# Antibody substitutions against a winged helix-turn-helix regulator

An arginine near the end of a helix stood out on the target, a winged helix-turn-helix transcriptional regulator from an Actinomycetes bacterium: four heavy-chain residues of the starting antibody Fv touched it. All structures and binding effects here are model predictions, and experiments might show otherwise.

Target sequence: MGDPSRLRILELLRGEGELAVGDLVARLGLAQPKVSNHLACLRWCGFVASRREQRAVYYRIPDKRVVDMLGLAHALLEDNEEHVAACCRIEER

Starting Fv: VH: QVQLQQSGPELVRPGASVKISCKASGYSVRYQSLNWVKQRPGQGLEWIGWIVIAYGSSKYNEKFKGKATLTVDKSSSTAFMQLSSLTSEDSAVYFCATSYGRALIYWGQGTTVTVSS VL: DIVMTQAAFSNPVTLGTSASISCRSSKSVLDSDGNNYLYWYLQRPGQSPQLLIYRASNRASGVPDRFSGSGSGTDFALRISRVEAEDVGVYYCGQGYEEPYTFGTGTKLELK

The two are predicted to dock like this:
């Protein structure tokens, strides 16, 4: 989970639910082969699952623990928004 | 919980442009598609397009290309829609809404745009 | 584009009775996973639309069980048992099968 693009894929899937590769490409602005490679890695690790629908493959987060982990991270960032912003300003100086 | 607060009503002249806003609360909303929907009386609802606040990426219903321009201010978690070359056909209520599972779940309160000659 | 067709008005109903609202799509919205990407929304007077039913037959969170959706492919219905005063408004069907997402023109539910 060190690649920012993989985290962004998981965030989109959590936020929007199930998405096809084309949907992810449109939202991320990455090349389709790159998105497909990230999805293959995420599927291998069990972070996403896929289903085929005619001409498209749809991806979702199958494990509620992954959904909940992302939710906790977002809640923490939201609760500490003021302090996080101040920390960023210190770093910039 | 996701909350979407839209800017107030606009009264504008034909040929002008207008820019309306949709401010999203909650950290997670920046990673969701934020949709724009047009509502005219008797015409139902029309999907305009979506934008993702975190990435600035957007996609338009072909019908609205050239009419609507979607932008974001990431620091304020605010999305904008500019409508150009306004005509009476653009008089409508415009909604922003987040999607999940292809459904529009959380809706803003709507912004009324009135184009008056 | 998929055209969604609804009648402009339902038959006026008496409180406590049932109402049914129909929706037809110009193209099937049933995918190979068995889901119909058909959604029902209610817009009460002066309010934003509210999701009632997703994927044709599933009630959204907080929606009373007197609302039920049915149908498949191109023909769908929303049934409201025991109509209450707060059910007055305009009901829209929408499809999420393919972009551009499209909606019916709405069916107004009126009380006698």
């Amino acid at each position: 989970m060190g690649d920012p693009s993989r985290l962004r894929i998981l965030e989109l899937l959590r936020g929007e639910g199930e998405l096809a590769v084309g949907d992810l490409v449109a939202r991320l602005g990455l090349a389709q082969p790159k998105v497909s490679n990230h999805l293959a890695c995420l599927r291998w690790c069990g972070f996403v699952a896929s289903r085929r629908e005619q001409r498209a493959v749809y991806y979702r987060i199958p494990d509620k623990r992954v959904v909940d982990m992302l939710g906790l991270a977002h809640a923490l960032l939201e609760d500490n928004e003021e302090h996080v912003a101040a920390c960023c300003r210190i770093e910039e100086r | 919980q996701v909350q979407l607060q839209q800017s107030g009503p606009e009264l504008v002249r034909p040929g002008a442009s207008v820019k309306i806003s949709c401010k999203a609360s909650g950290y997670s909303v920046r990673y969701q598609s934020l949709n724009w929907v047009k509502q005219r009386p008797g015409q139902g609802l029309e999907w305009i397009g979506w934008i993702v606040i975190a990435y600035g990426s957007s996609k338009y219903n072909e019908k609205f290309k050239g009419k609507a321009t979607l932008t974001v201010d990431k620091s304020s978690s605010t999305a904008f829609m500019q409508l150009s070359s306004l005509t009476s056909e653009d008089s409508a209520v415009y909604f922003c809404a987040t999607s999940y599972g292809r459904a529009l779940i959380y809706w803003g309160q709507g912004t009324t745009v009135t184009v008056s000659s | 584009d998929i055209v969604m067709t609804q009648a402009a008005f339902s038959n006026p109903v008496t409180l406590g009775t049932s109402a049914s609202i129909s929706c037809r799509s110009s193209k099937s919205v049933l995918d190979s996973d068995g889901n119909n990407y058909l959604y029902w929304y209610l817009q009460r007077p002066g309010q934003s639309p509210q999701l009632l039913i997703y994927r044709a037959s599933n009630r959204a969170s907080g929606v009373p069980d007197r609302f039920s959706g049915s149908g498949s492919g191109t023909d769908f219905a929303l049934r409201i048992s025991r109509v209450e005063a707060e059910d007055v408004g305009v009901y829209y069907c929408g499809q999420g099968y393919e972009e551009p997402y499209t909606f019916g023109t709405g069916t107004k539910l009126e009380l006698k």

Numbering is sequential along each chain. Antibody residues are marked heavy or light, and unmarked residues, such as that arginine, R27, belong to the target. Each mutant was made from and compared with the reference, the best design up to that point.

## Heavy Y100W/R102G

Heavy Y100W/R102G, in CDR-H3, lowered computed binding sharply. Heavy Y100 had rested against G15, E16 and G17, where a helix runs into a loop, and heavy R102 had packed against and hydrogen-bonded to the strand residue Y58. The mutant had no reliable pose, and the two substitutions could not be judged separately.

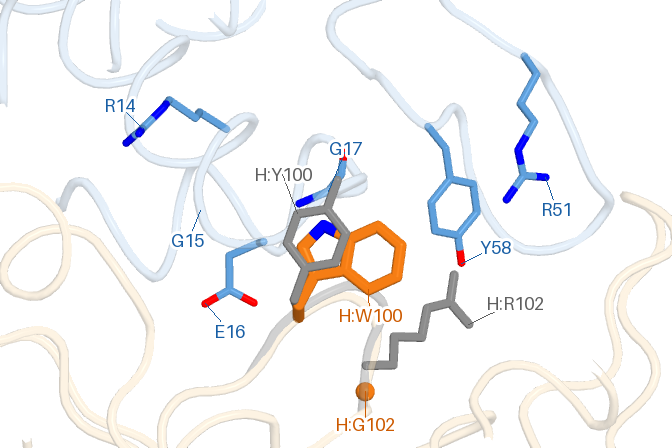
Heavy Y100W/R102G near target G15–G17, R51 and Y58, with old side chains gray, new ones orange and target residues blue. The close-ups each come from a single predicted structure, whose polar contacts are dashed; some don't hold up in repeat predictions, and the text doesn't count them.

## Heavy Y31P/R102Q

Computed binding fell steeply with heavy Y31P/R102Q. In CDR-H1, heavy Y31 had lain against the helical residues E11 and H74. Proline restricts the backbone and glutamine is shorter than arginine, but with no dependable pose, neither could be singled out.

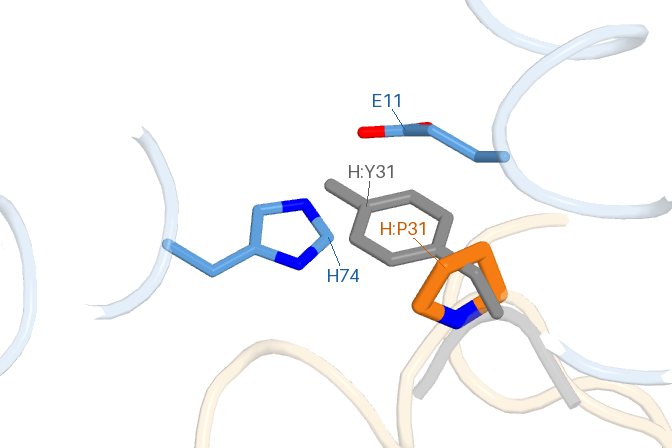
Heavy Y31P beside target E11 and H74.

## Heavy R102I

Heavy R102I alone caused a large drop in computed binding and left the complex uncertain. Isoleucine removed a like charge near R51 but could not hydrogen-bond to Y58. Since all three mutants lacking this arginine fared badly, its reach and bonding probably outweighed the repulsion.

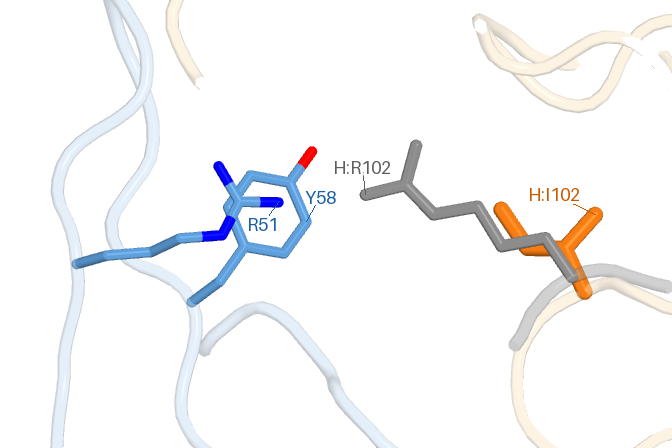
Heavy R102I overlaid on the reference pose, with target R51 and Y58.

## Heavy Y100W

With heavy Y100W, computed binding went down, though less than when heavy R102G accompanied it. No trustworthy pose emerged. The larger indole may have fitted poorly against the G15–G17 turn, where the tyrosine ring had lain.

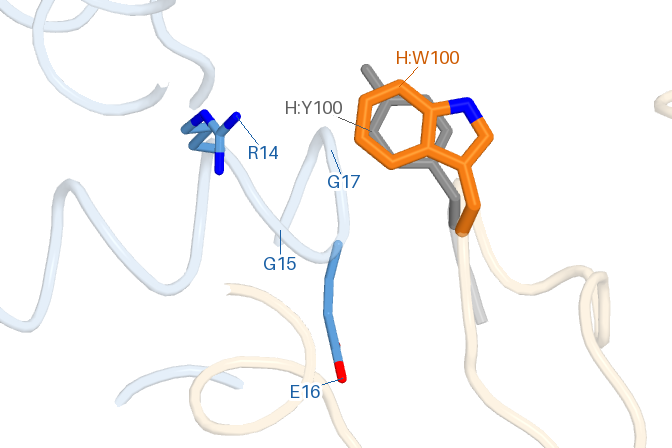
Heavy Y100W beside target R14, G15, E16 and G17.

## Heavy Y31K

Heavy Y31K raised computed binding, and the mutant became the reference. Lysine gave up the tyrosine's contact with H74 but still packed against E11 and formed a salt bridge with it, a plausible source of the gain. Elsewhere, heavy Q32 traded a hydrogen bond to the G15 backbone for packing on E16, heavy S33 lost its bond to R27, and light S32 gained one to E53.

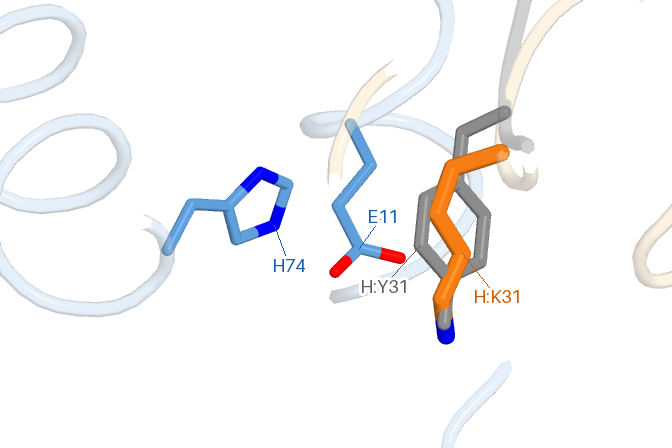
Heavy Y31K beside target E11 and H74.

## Heavy S33E

Computed binding dropped far below the reference with heavy S33E, in CDR-H1. The serine had hydrogen-bonded to E16 through both backbone and side chain. The mutant could not be placed with confidence, but a longer, negative side chain would be expected to repel E16.

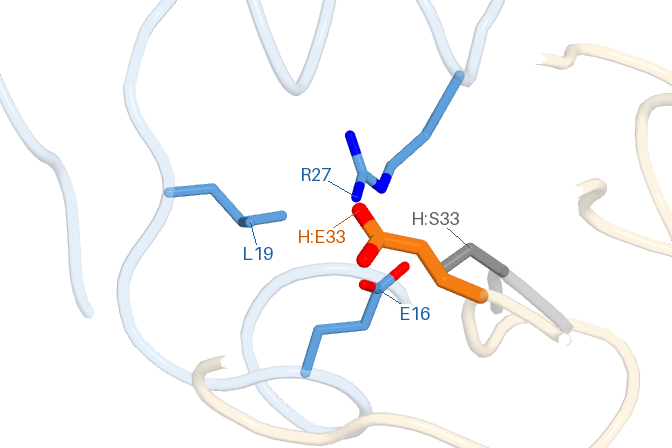
Heavy S33E overlaid on the reference pose, with target E16, L19 and R27.

## Heavy S33A

Heavy S33A sent computed binding down sharply, again without a settled pose. Alanine adds neither bulk nor charge, so the simplest explanation for both substitutions here was loss of the serine hydroxyl that bonded to E16.

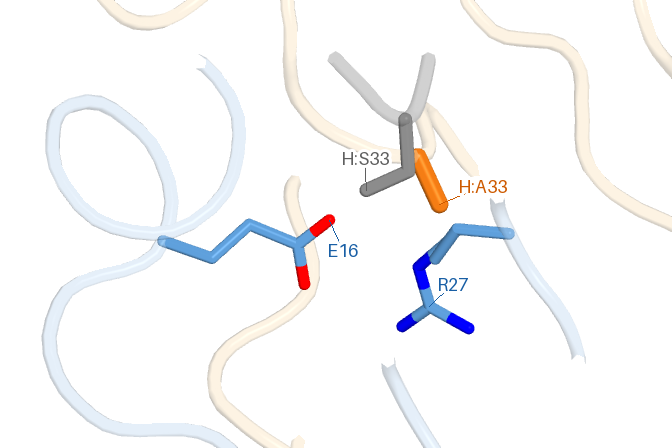
Heavy S33A beside target E16 and R27.

## Heavy K31T

Heavy K31T reduced computed binding. Threonine still touched E11 but could not form the salt bridge. Heavy S33 regained its bond to R27, while heavy Q32 lost its packing on E16. Like tyrosine, this neutral residue trailed lysine, suggesting that positive charge suited the position.

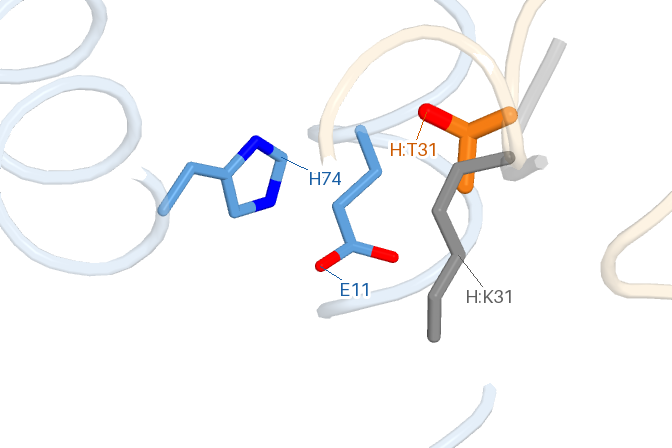
Heavy K31T beside target E11 and H74.

## Light S32T

A large fall in computed binding followed light S32T, in CDR-L1. The serine had bonded to the strand residue E53 through its backbone and side chain. Threonine keeps the hydroxyl, so its extra methyl may have crowded the loop, but there was no credible pose to confirm this.

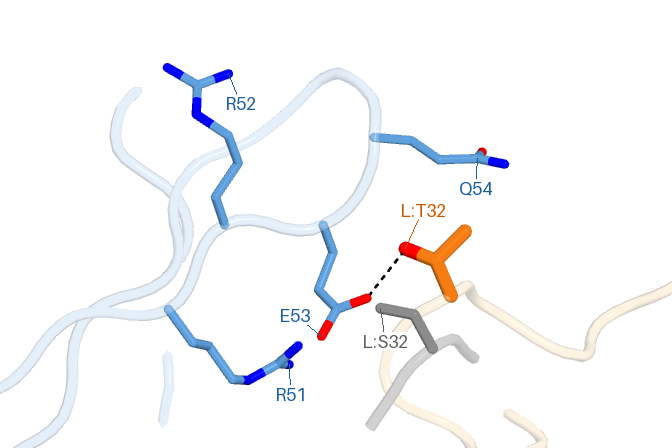
Light S32T beside target R51, R52, E53 and Q54.

## Heavy Y55K/S99D

Heavy Y55K/S99D brought computed binding down steeply, with no clear binding mode. In CDR-H2, heavy Y55 had packed against the helical residues R8 and L28, while heavy S99, in CDR-H3, had only grazed G15 and E16. Either new residue could have met a like charge, lysine at R8 or aspartate at E16.

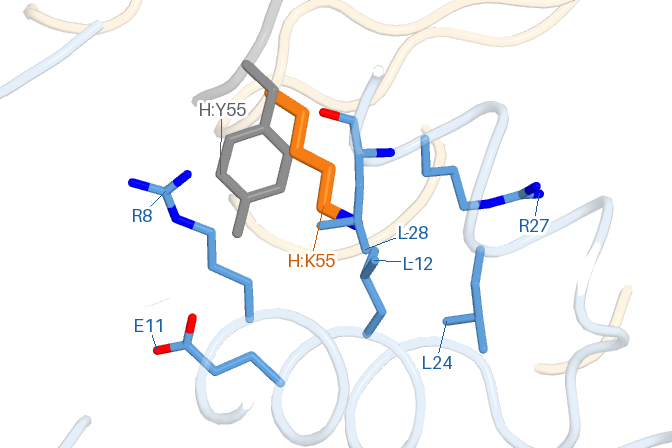
Heavy Y55K overlaid on the reference pose, with target residues including R8, E11 and L28.

## Heavy Y55H

Computed binding was much lower with heavy Y55H, and the pose was unresolved. Histidine is aromatic but smaller and more polar than tyrosine, and it probably covered L28 and the R8 side chain less well.

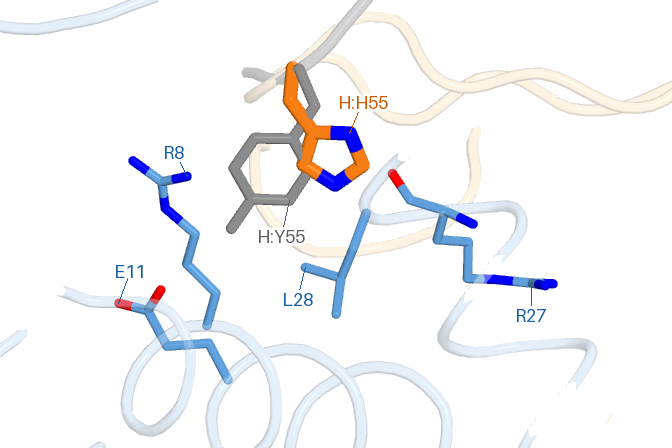
Heavy Y55H overlaid on the reference pose, with target R8, E11, R27 and L28.

## Light D31N

Light D31N, in CDR-L1, cut computed binding severely and gave no reliable complex. The aspartate had formed a salt bridge with R51 while packing against the like-charged E53. Asparagine keeps nearly the same shape, so the negative charge appeared to help on balance.

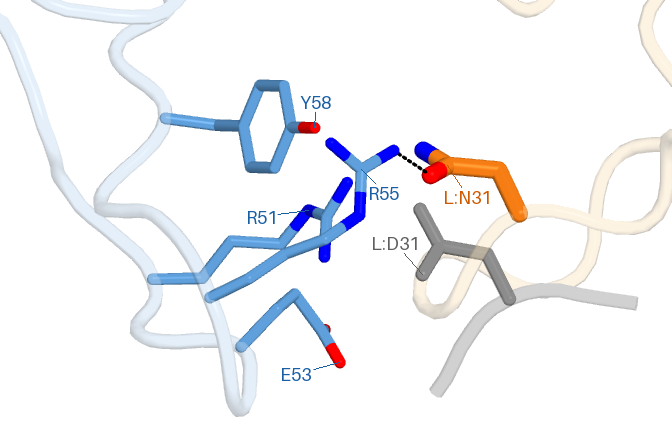
Light D31N beside target R51, E53, R55 and Y58.

## Heavy K31Y/light Y97L

Computed binding went down with heavy K31Y/light Y97L. The restored tyrosine touched E11 and H74 but formed no salt bridge. Light position 97, in CDR-L3, made no lasting target contact with either residue. Heavy Q32, S33 and Y55 gained hydrogen bonds, while heavy Q32 lost its E16 packing and light D31 its bridge to R51. The decline matched the earlier preference for lysine, though the leucine may have contributed.

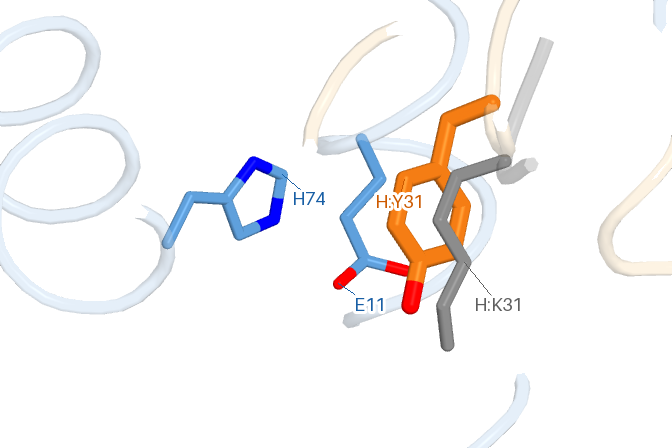
Heavy K31Y beside target E11 and H74.

## Heavy Y55R/light Y97R

Heavy Y55R/light Y97R produced a steep decline in computed binding and no convincing pose. The first substitution replaced the ring on R8 and L28 with a charge likely to repel R8. The second added charge at a position without a persistent contact, and its share was unknown.

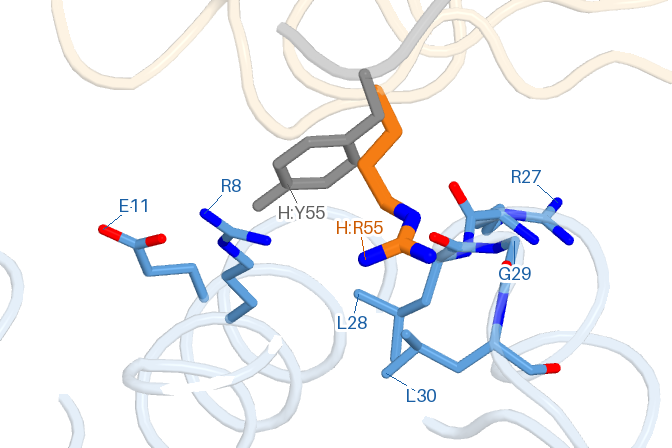
Heavy Y55R overlaid on the reference pose, with target residues including R8, E11 and L28.

## Heavy S57T

Computed binding went up with heavy S57T, in CDR-H2, and this mutant became the reference. Like serine, threonine packed against R27 and hydrogen-bonded to its backbone. Light D31 lost its salt bridge to R51, so that particular pairing seemed dispensable. The contacts did not explain the gain.

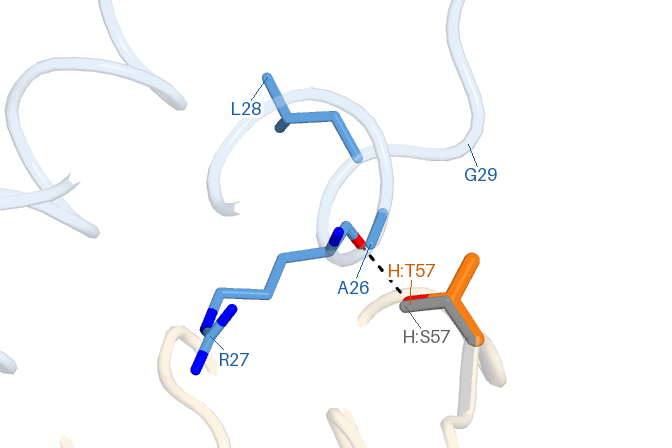
Heavy S57T beside target A26, R27, L28 and G29.

## Heavy T57N/G101N

Heavy T57N/G101N increased computed binding, and both substitutions were carried forward. Heavy N57 kept the R27 contacts and added a hydrogen bond to the L28 backbone. In CDR-H3, heavy N101 preserved the glycine's backbone bond with E16 and added a bond to the E18 backbone. Heavy Q32 also regained its bond to G15. Amides suit the exposed backbone at helix ends and in loops, but neither substitution was tested alone.

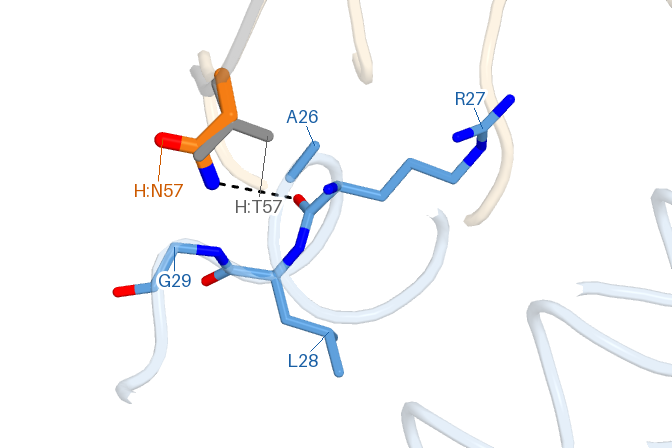
Heavy T57N beside target A26, R27, L28 and G29.

## Heavy Y55K

With heavy Y55K alone, computed binding went down sharply and the pose was indeterminate. The substitution was therefore damaging without heavy S99D, at least in this reference. Lysine, histidine and arginine had all appeared in poorly ranked mutants, consistent with R8 and L28 preferring a broad, neutral ring.

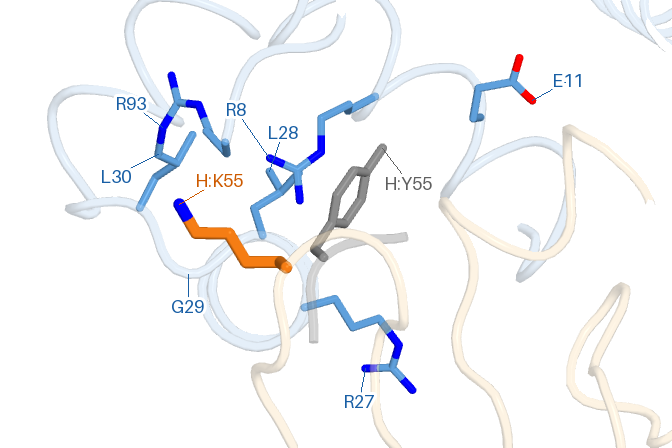
Heavy Y55K beside target residues including R8, E11, R27 and L28.

## The final design and the target's preferences

The best design carried heavy Y31K/S57N/G101N and an unchanged light chain. Its computed binding was far above that of the start, and its interface was predicted with moderate confidence.

Final Fv: VH: QVQLQQSGPELVRPGASVKISCKASGYSVRKQSLNWVKQRPGQGLEWIGWIVIAYGNSKYNEKFKGKATLTVDKSSSTAFMQLSSLTSEDSAVYFCATSYNRALIYWGQGTTVTVSS VL: DIVMTQAAFSNPVTLGTSASISCRSSKSVLDSDGNNYLYWYLQRPGQSPQLLIYRASNRASGVPDRFSGSGSGTDFALRISRVEAEDVGVYYCGQGYEEPYTFGTGTKLELK

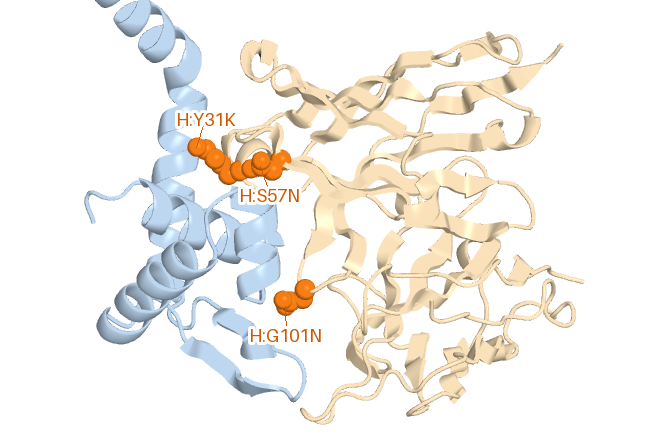
The final complex, with the target pale blue, the antibody pale orange and side chains that differ from the start as orange spheres.

The predictions favored small or amide hydrogen-bonding residues at the target's helix ends: serine at heavy 33 for E16, and the asparagine pair at heavy 57 and 101 for the backbones of R27, L28 and E18. They favored tyrosine at heavy 55 against R8 and L28, and at heavy 100 against G15–G17. Lysine was preferred at heavy 31 beside E11, although the final model retained only their packing and not the salt bridge.

Along the target's strands, the predictions favored arginine at heavy 102 for Y58, serine at light 32 near E53 and Q54, and aspartate at light 31, which finally paired with R55. Heavy Y27, S28, W50 and V52 and light D33 and Y37 also supported the interface but were never varied.

The changes to avoid, by these predictions, were a basic or smaller residue at heavy 55, loss of the heavy S33 hydroxyl, extra bulk at heavy 100 or light 32, and replacement of heavy R102 or light D31 merely because a like charge lay nearby.